# Fitting a nanobody to the strands of a cytoskeletal protein

A surface that mixes acidic and hydrophobic side chains poses an awkward problem: a binder must cover the greasy patches without stranding the charges beside them. Such a surface occurs on the target here, a polymer-forming cytoskeletal protein from Methanomicrobiaceae, where aspartate and glutamate lie among valines and isoleucine on β-strands bordered by proline-containing loops. The binder is a nanobody with three variable loops, CDR1 to CDR3. Every structure and effect on binding described here comes from computation, not experiment.

Target sequence: MKVFRDGNTFIAPAGSYFEGNVKINGDFVVPPLTHFWGVLDVAGNLELGPRSSVKSRVLCRNAVIGPHTEINGPLRASGDVTICDSAKIKTIEAAGDVILRPGVETGDVKSEGTIYVYGKVKSGKLFGRQVKVLRDPIQNPNPVSEDPRVPLRKDRSSSL

Starting nanobody: QVQLVESGGGLVRPGGSLRLSCAASGSILWGYILGWYRQAPGKQRELVARIYNRIITRYADSVKGRFTISRDNAKNAVYLQMNSLKPEDTAVYYCNALDYLRGGRQYWGQGTQVTVSS

In silico complex, binder last:
């Protein structure tokens, strides 16, 4: 296994490719530009860094899915899910709340809680206790994006 | 290079609260593990709390339920809310950033004193 461990938290190495299925018995921190070709099965919370990809399904408790990521299978969470700006997910199923940030593209979204839609989102059907469509509360004239691997120009603002 | 500056330390009575702040120069959004450490006189520096990118946190057993680490991405800052303070929490508190994209390089602040006494 090519991951670092910090107590009960596992950290993938920067720039990693995982060709097989990955199972993590704890929380998982994934840096930007990390690619998984199989299933990503996380017992705890998942933080998937910007521009990372998963070719198959993702299982986790709570998740923060970084901007410009791509998940080509179902994302199933037993807790809350935040999908950051411009991420592409096949489908989303969460036992908690779901936050969809601007530019997200997804299929159907099922939540046992509230689905929050910020700005323009492309989705299939939304099934939640409530669906709230909101303006982006963190937006300013220069919206901010995060990418520690590709430095922004000095005239860009920080994001999320 | 990341520079870290702590603030918010001081003298407080047992049972009181303090909020420590750590301002960063340079982006610390993704790719950094942020944390608070403390060092009491004659003791080794010890981890108090860590926050990864957003939602994953760790706490020392001695502070669980009393301290909360958080971050404010817009202000490029990390915070430590300390409640129910005890005399044994007396220490210099240091902010730390670990760049896990570049081989685990660490950046430290100069520290802020917290004193809990009657």
């Amino acid at each position: 296994m090519k991951v670092f461990r910090d107590g009960n938290t596992f950290i993938a190495p920067a720039g990693s490719y995982f060709e097989g299925n990955v199972k993590i018995n704890g929380d998982f921190v994934v840096p930007p530009l990390t690619h998984f070709w199989g299933v990503l099965d996380v017992a705890g919370n998942l933080e998937l860094g910007p521009r990372s990809s998963v070719k198959s399904r993702v299982l986790c408790r709570n998740a923060v899915i970084g901007p410009h990521t791509e998940i080509n299978g179902p994302l199933r969470a037993s807790g809350d899910v935040t999908i950051c700006d411009s991420a592409k997910i096949k489908t989303i199923e969460a036992a908690g709340d779901v936050i969809l940030r601007p530019g997200v593209e997804t299929g159907d979204v099922k939540s046992e809680g509230t689905i929050y839609v910020y700005g323009k989102v492309k989705s299939g059907k939304l099934f939640g206790r409530q669906v709230k469509v909101l303006r982006d509360p963190i937006q300013n004239p220069n919206p901010v994006s995060e990418d520690p691997r590709v430095p922004l120009r000095k005239d860009r603002s920080s994001s999320l | 290079q990341v520079q870290l500056v702590e603030s918010g330390g001081g003298l407080v009575r047992p049972g009181g609260s303090l909020r420590l702040s750590c301002a960063a120069s340079g982006s610390i959004l993704w790719g950094y593990i942020l944390g608070w450490y403390r060092q009491a006189p004659g003791k080794q520096r010890e981890l108090v709390a860590r926050i990864y990118n957003r939602i994953i946190t760790r706490y020392a057993d001695s502070v669980k339920g009393r301290f909360t680490i958080s971050r404010d991405n817009a202000k490029n800052a990390v915070y430590l809310q300390m409640n129910s303070l005890k005399p044994e929490d007396t220490a210099v508190y240091y902010c730390n950033a670990l760049d896990y994209l570049r081989g685990g390089r660490q950046y430290w602040g100069q520290g802020t004193q917290v004193t809990v006494s009657s």

Residues are numbered sequentially along each chain, without an antibody numbering scheme. Each round makes substitutions in the current lead, the best nanobody so far, and compares the variant with it.

## CDR2 across the strands

Round 1 makes Y52H, and predicted binding is sharply reduced. In the starting design, the binder's Y52 hydrogen-bonds to target D6 while resting against T9, I11 and V29. The variant yields no reliable model of the complex. Histidine is shorter and more polar than tyrosine, so it may be unable to reach the aspartate and cover the hydrophobic patch.

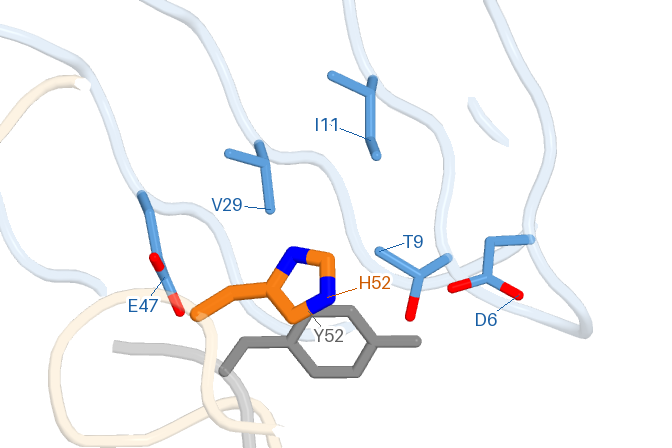
Y52H near target D6, T9, I11 and V29, with the old side chain in gray, the new one in orange and target residues in blue. The close-ups each come from a single predicted structure, whose polar contacts are dashed; the text counts only contacts that most of the models share.

In round 2, Y52F + I56P is predicted to be severely damaging. Phenylalanine lacks the hydroxyl that serves target D6. The binder's I56 lies against target D27, N45 and E47 and makes a backbone hydrogen bond to E47, an arrangement that proline, with its rigid ring and no amide hydrogen, could disturb. No dependable binding mode emerges, and either substitution could be responsible.

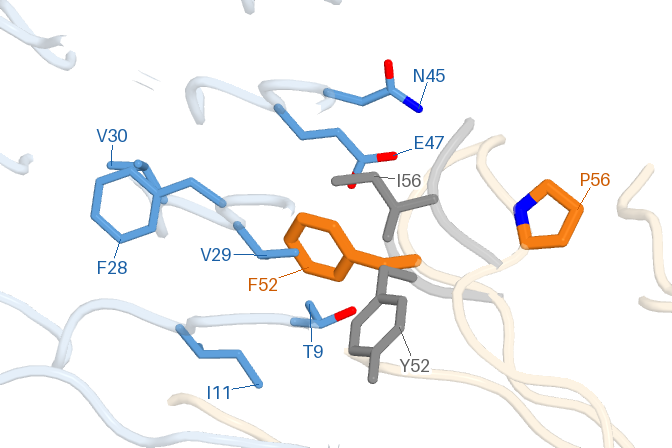
Y52F + I56P laid onto the earlier design's pose, with target T9, I11, V29, N45 and E47.

Round 3 tries I56T, which scores far below the current lead, again without a trustworthy structure. Threonine keeps isoleucine's β-branching but is smaller and carries a hydroxyl. Although target D27, N45 and E47 are polar, this position seems to need hydrocarbon bulk against them. The starting design remains the current lead.

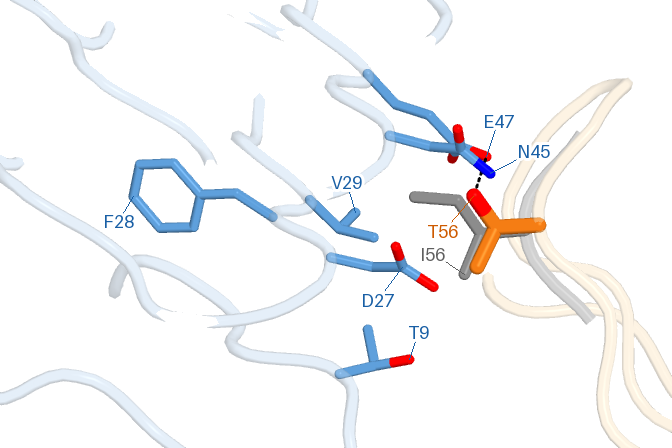
I56T beside target D27, V29, N45 and E47.

## CDR3 and the turn of CDR2

L101F, in round 4, is predicted to be harmful. The binder's leucine, in CDR3, sits against target P31 and P32. Phenylalanine keeps P32 but exchanges P31 for A14. Aromatic rings often pair well with proline, yet here the branched leucine appears to fit the pair better.

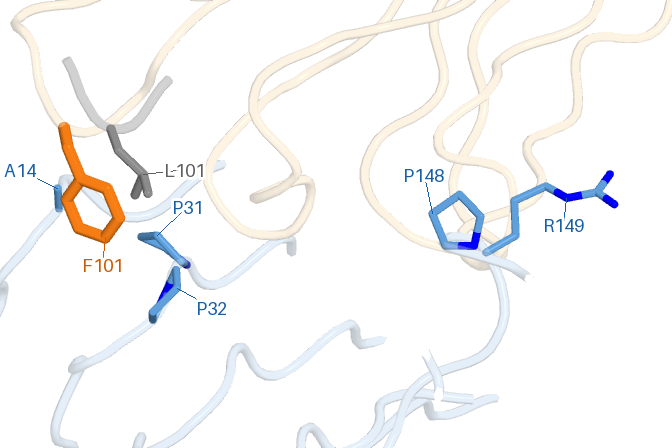
L101F near target A14, P31 and P32.

With I55L in round 5, predicted binding is reduced. The binder's I55 contacts target E47, N62, A63 and V64 and forms a backbone hydrogen bond to E47. Leucine keeps all of this and adds N45, while the nanobody shifts so that its L29 and W30 meet target L160. The contacts do not explain the loss, though isoleucine's β-branched shape may suit this stretch of backbone better.

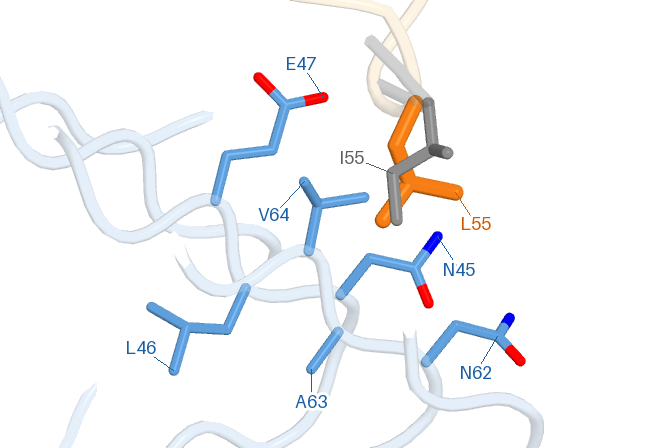
I55L among target N45, E47, N62, A63 and V64.

Round 6 introduces R54A, which is predicted to be advantageous and gives a new current lead. The binder's arginine forms a salt bridge with target E146. Alanine gives this up but retains the backbone hydrogen bond to target E47 and the contact with V64. As the nanobody resettles, its W30 gains target L48 and V64, and its I55 gains N45. Removing a long side chain may let these neighbors seat more closely, outweighing the salt bridge.

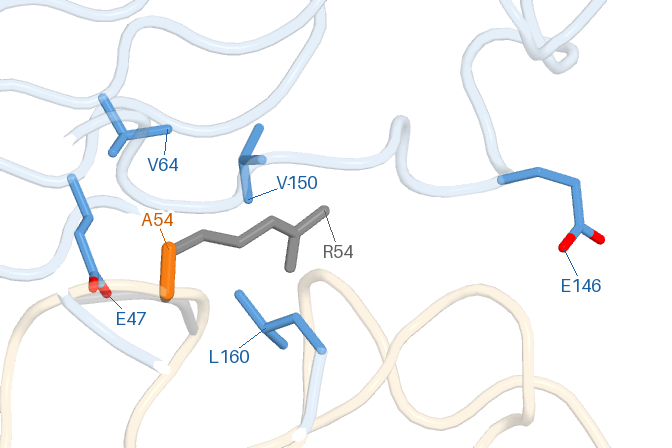
R54A with target E47, V64 and E146.

R58H + Y100F scores below the current lead in round 7. The binder's R58 touches target D6 and hydrogen-bonds to its backbone, whereas histidine makes no lasting contact. In CDR3, F100 covers target I11, V29 and P31 just as tyrosine does. The complex also shifts, bringing binder I56 onto target T9 and taking binder W30 off L48. Suspicion falls on the lost arginine, but the two substitutions are not separated.

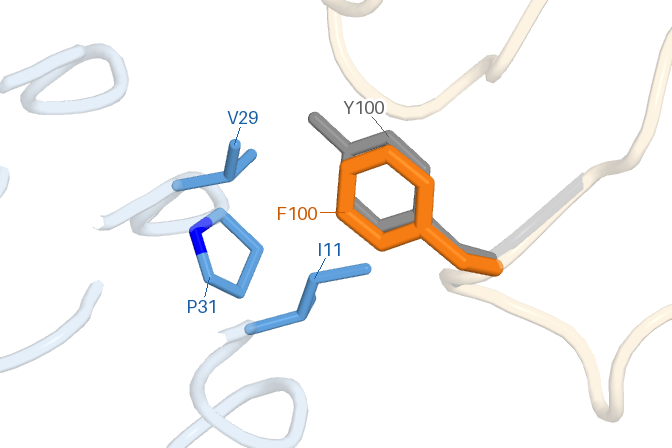
The Y100F substitution beside target I11, V29 and P31.

## CDR1 and the flank of CDR2

Round 8 combines L29S + L34M, and predicted binding is improved. The binder's L29 only grazes target D147, P148 and R149, and serine makes no persistent contact. Neither residue at binder position 34 engages the target. In the adjusted complex, binder W30 loses target P67 and binder L101 loses P32, so the contacts offer no explanation for the gain. Serine may suit an exposed position, or methionine may alter the nanobody's own packing. Both are carried forward in the current lead.

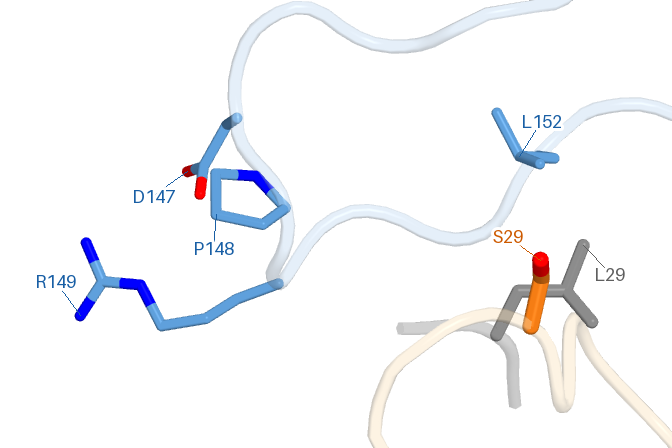
The L29S substitution near target D147, P148 and R149.

In round 9, R58Y is predicted to be very harmful. In the current lead, the binder's R58 forms a salt bridge with target D6. Tyrosine finds no stable partner, and the nanobody moves. Like histidine before it, the ring probably cannot replace a long, flexible, positive side chain next to an acidic surface.

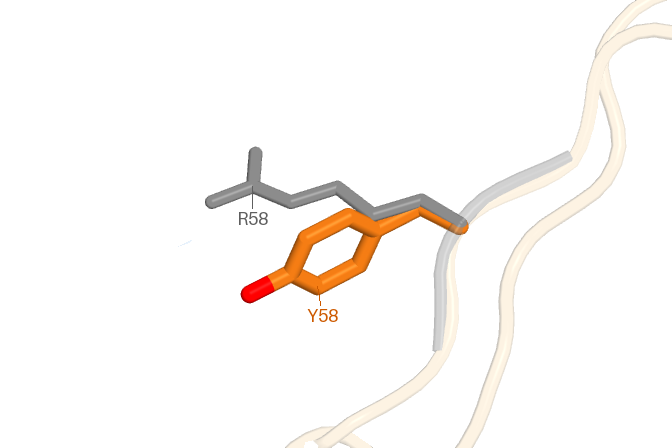
R58Y, with the old binder laid onto the new pose and no target residue close enough to be drawn.

Predicted binding is greatly reduced by W30L in round 10. The binder's tryptophan spreads over target E47, L48, G49, P50, V64 and G66. In the repositioned complex, leucine keeps only P50 of these, touching P32 and making a backbone hydrogen bond to R149 instead. Glycines leave the target's backbone exposed, and a broad, flat indole is likely to cover such a surface much better than leucine can.

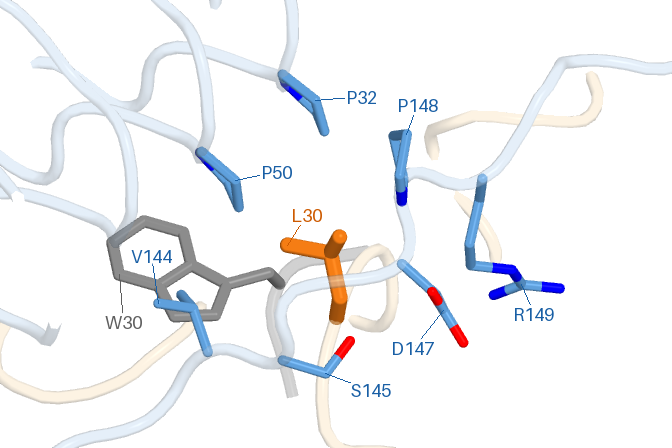
W30L near target P32, P50 and R149.

Round 11 makes I56V, which scores below the current lead. Valine preserves the backbone hydrogen bond to target E47 and the packing against D27 and E47, but trades N45 for T9 and V29. The accompanying shift brings binder Y52 onto target I11 and binder L101 onto P32, without making up the difference. Together with the threonine result, this suggests that isoleucine's full length matters. The design from round 8 stays in place.

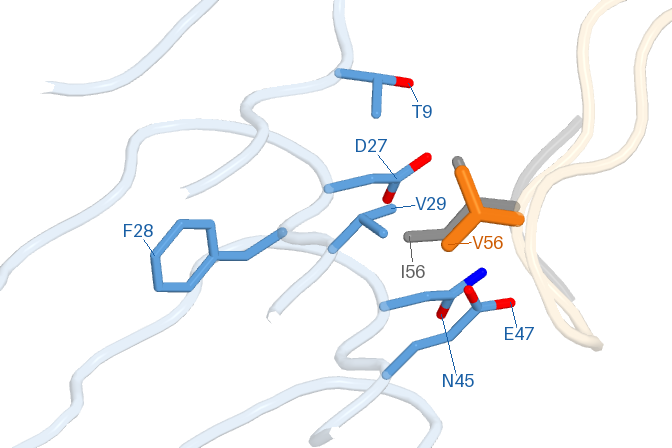
I56V among target T9, D27, V29, N45 and E47.

## The CDR2 segment along E47

A54K, in round 12, is predicted to be damaging. The binder's lysine keeps alanine's backbone hydrogen bond to target E47 and its contact with V64, but the complex shifts and the added charge gains no salt bridge. Arginine and lysine have now both scored below alanine, which suggests that a long, positive side chain is a burden here.

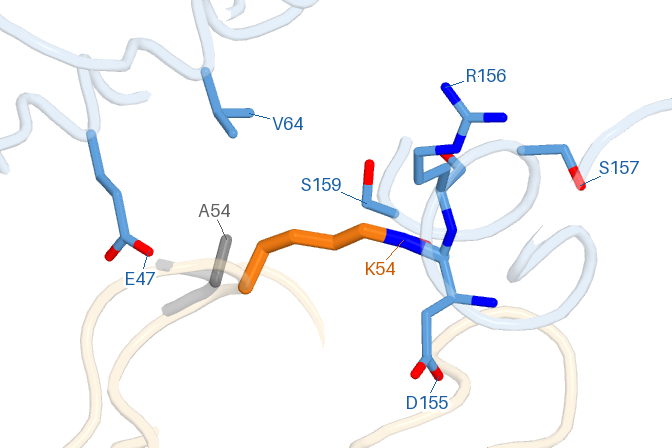
A54K beside target E47 and V64.

Round 13 pairs N53K + R102Q, and the variant scores far below the current lead. The binder's N53 rests against target E47 and hydrogen-bonds to it through both backbone and side chain, while binder R102 has no consistent contact. No credible complex is obtained. Lysine might seem a natural partner for glutamate, but it may spoil the close geometry that asparagine allows. An effect of R102Q cannot be excluded.

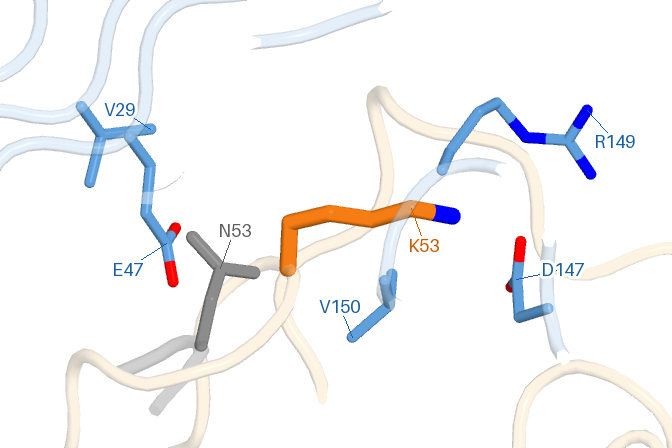
The N53K substitution near target V29, E47 and R149.

In round 14, I55P + Y100M is predicted to be highly damaging, and the nanobody's placement becomes uncertain. Binder I55 lies against target N45, E47 and N62 to V64, and proline would reduce that cover and could disrupt the backbone hydrogen bond to E47. Methionine removes the ring that binder Y100 lays on target V29 and P31. Either loss could account for the result, and the current lead is retained.

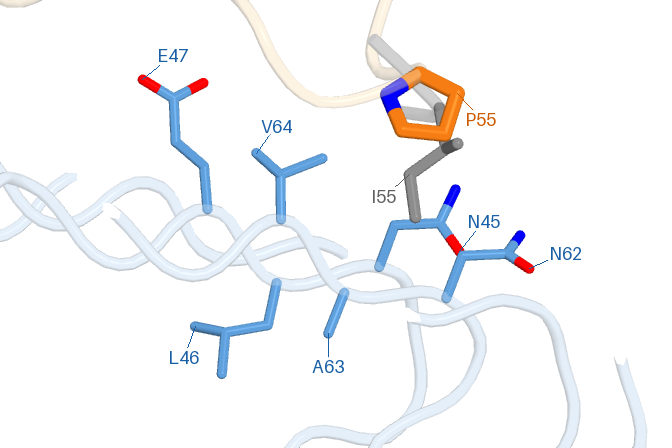
The I55P substitution among target N45, E47, N62, A63 and V64.

## Around D6 and D27

Round 15 makes R50K, which is predicted to be helpful and becomes part of the current lead. Both arginine and lysine at this binder position form a salt bridge with target D6. The complex shifts slightly or substantially enough to rearrange its neighbors: binder R58 now hydrogen-bonds to target T9 and pairs with D27. Lysine's more compact charged group may let the two basic residues each serve a separate aspartate.

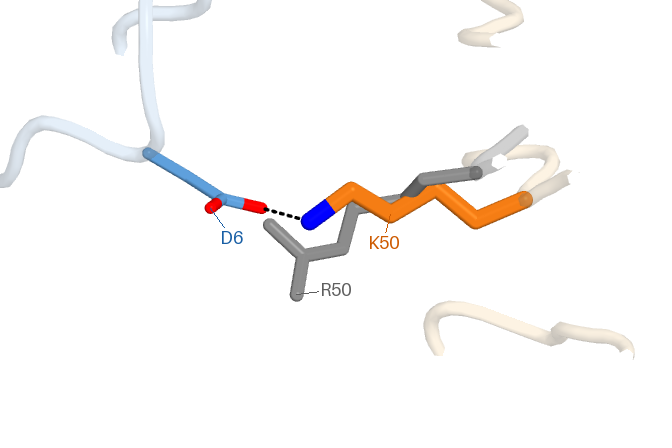
R50K beside target D6.

Y52F + I56V, in round 16, scores far below the current lead. Binder F52 packs against target T9, I11 and V29 but has no hydrogen bond to D6, and V56 again exchanges N45 for T9 and V29. As the nanobody moves, its L101 gains target P32, but its N53 stops packing against E47 and its R58 loses both T9 and D27. Valine alone was less damaging in an earlier lead, which hints that the tyrosine hydroxyl matters, although this round does not isolate it.

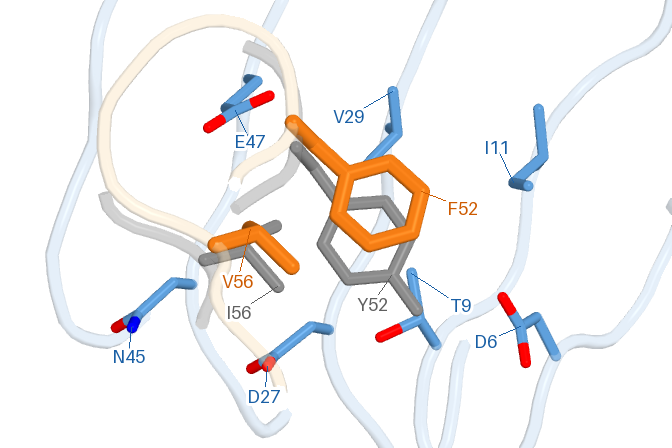
Y52F + I56V with target D6, T9, D27, V29, N45 and E47.

## What this target wants from a binder

The best design is the one from round 15, carrying L29S + L34M + R50K + R54A. Its interface is modelled with confidence, and its predicted binding is greatly improved over the start.

Final nanobody: QVQLVESGGGLVRPGGSLRLSCAASGSISWGYIMGWYRQAPGKQRELVAKIYNAIITRYADSVKGRFTISRDNAKNAVYLQMNSLKPEDTAVYYCNALDYLRGGRQYWGQGTQVTVSS

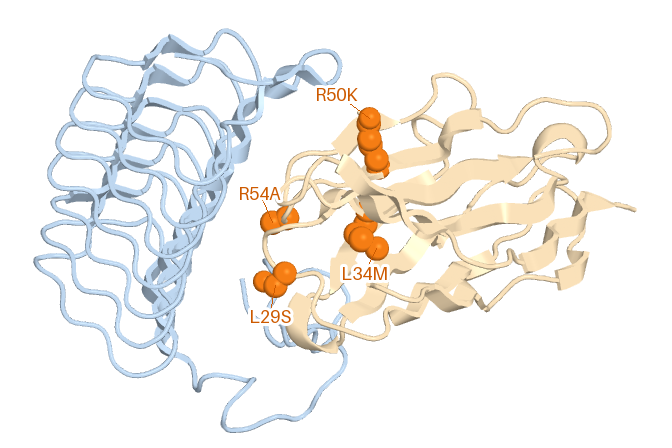
The whole final complex, with the target in pale blue, the binder in pale orange and the side chains that differ from the start as orange spheres.

The predictions favor an interface carried by CDR2, whose residues 53 to 56 make backbone hydrogen bonds with target E47. Along that segment they favor asparagine at 53, a small alanine at 54 and isoleucine at both 55 and 56. Beside it, binder Y52 offers a ring to target T9 and V29 and a hydroxyl to D6. Positive charge is favored where it meets an aspartate, with binder K50 on target D6 and binder R58 on D27.

In CDR1, the models prefer a broad tryptophan at 30 over the target's G49, P50 and G66 loop surface. In CDR3, they retain a ring at 100 against target V29 and P31, and leucine at 101 against P31. Binder S29 and M34 are favored as a pair, without direct contacts.

The same predictions argue against long basic side chains at 54, rings at 58 and 101, and smaller residues at 30 or 56. Proline at 55 or 56 also looks risky, though it is tested only alongside other substitutions. Even conservative changes to the isoleucines or to Y52 are disfavored, so shape appears to matter here as much as chemical class.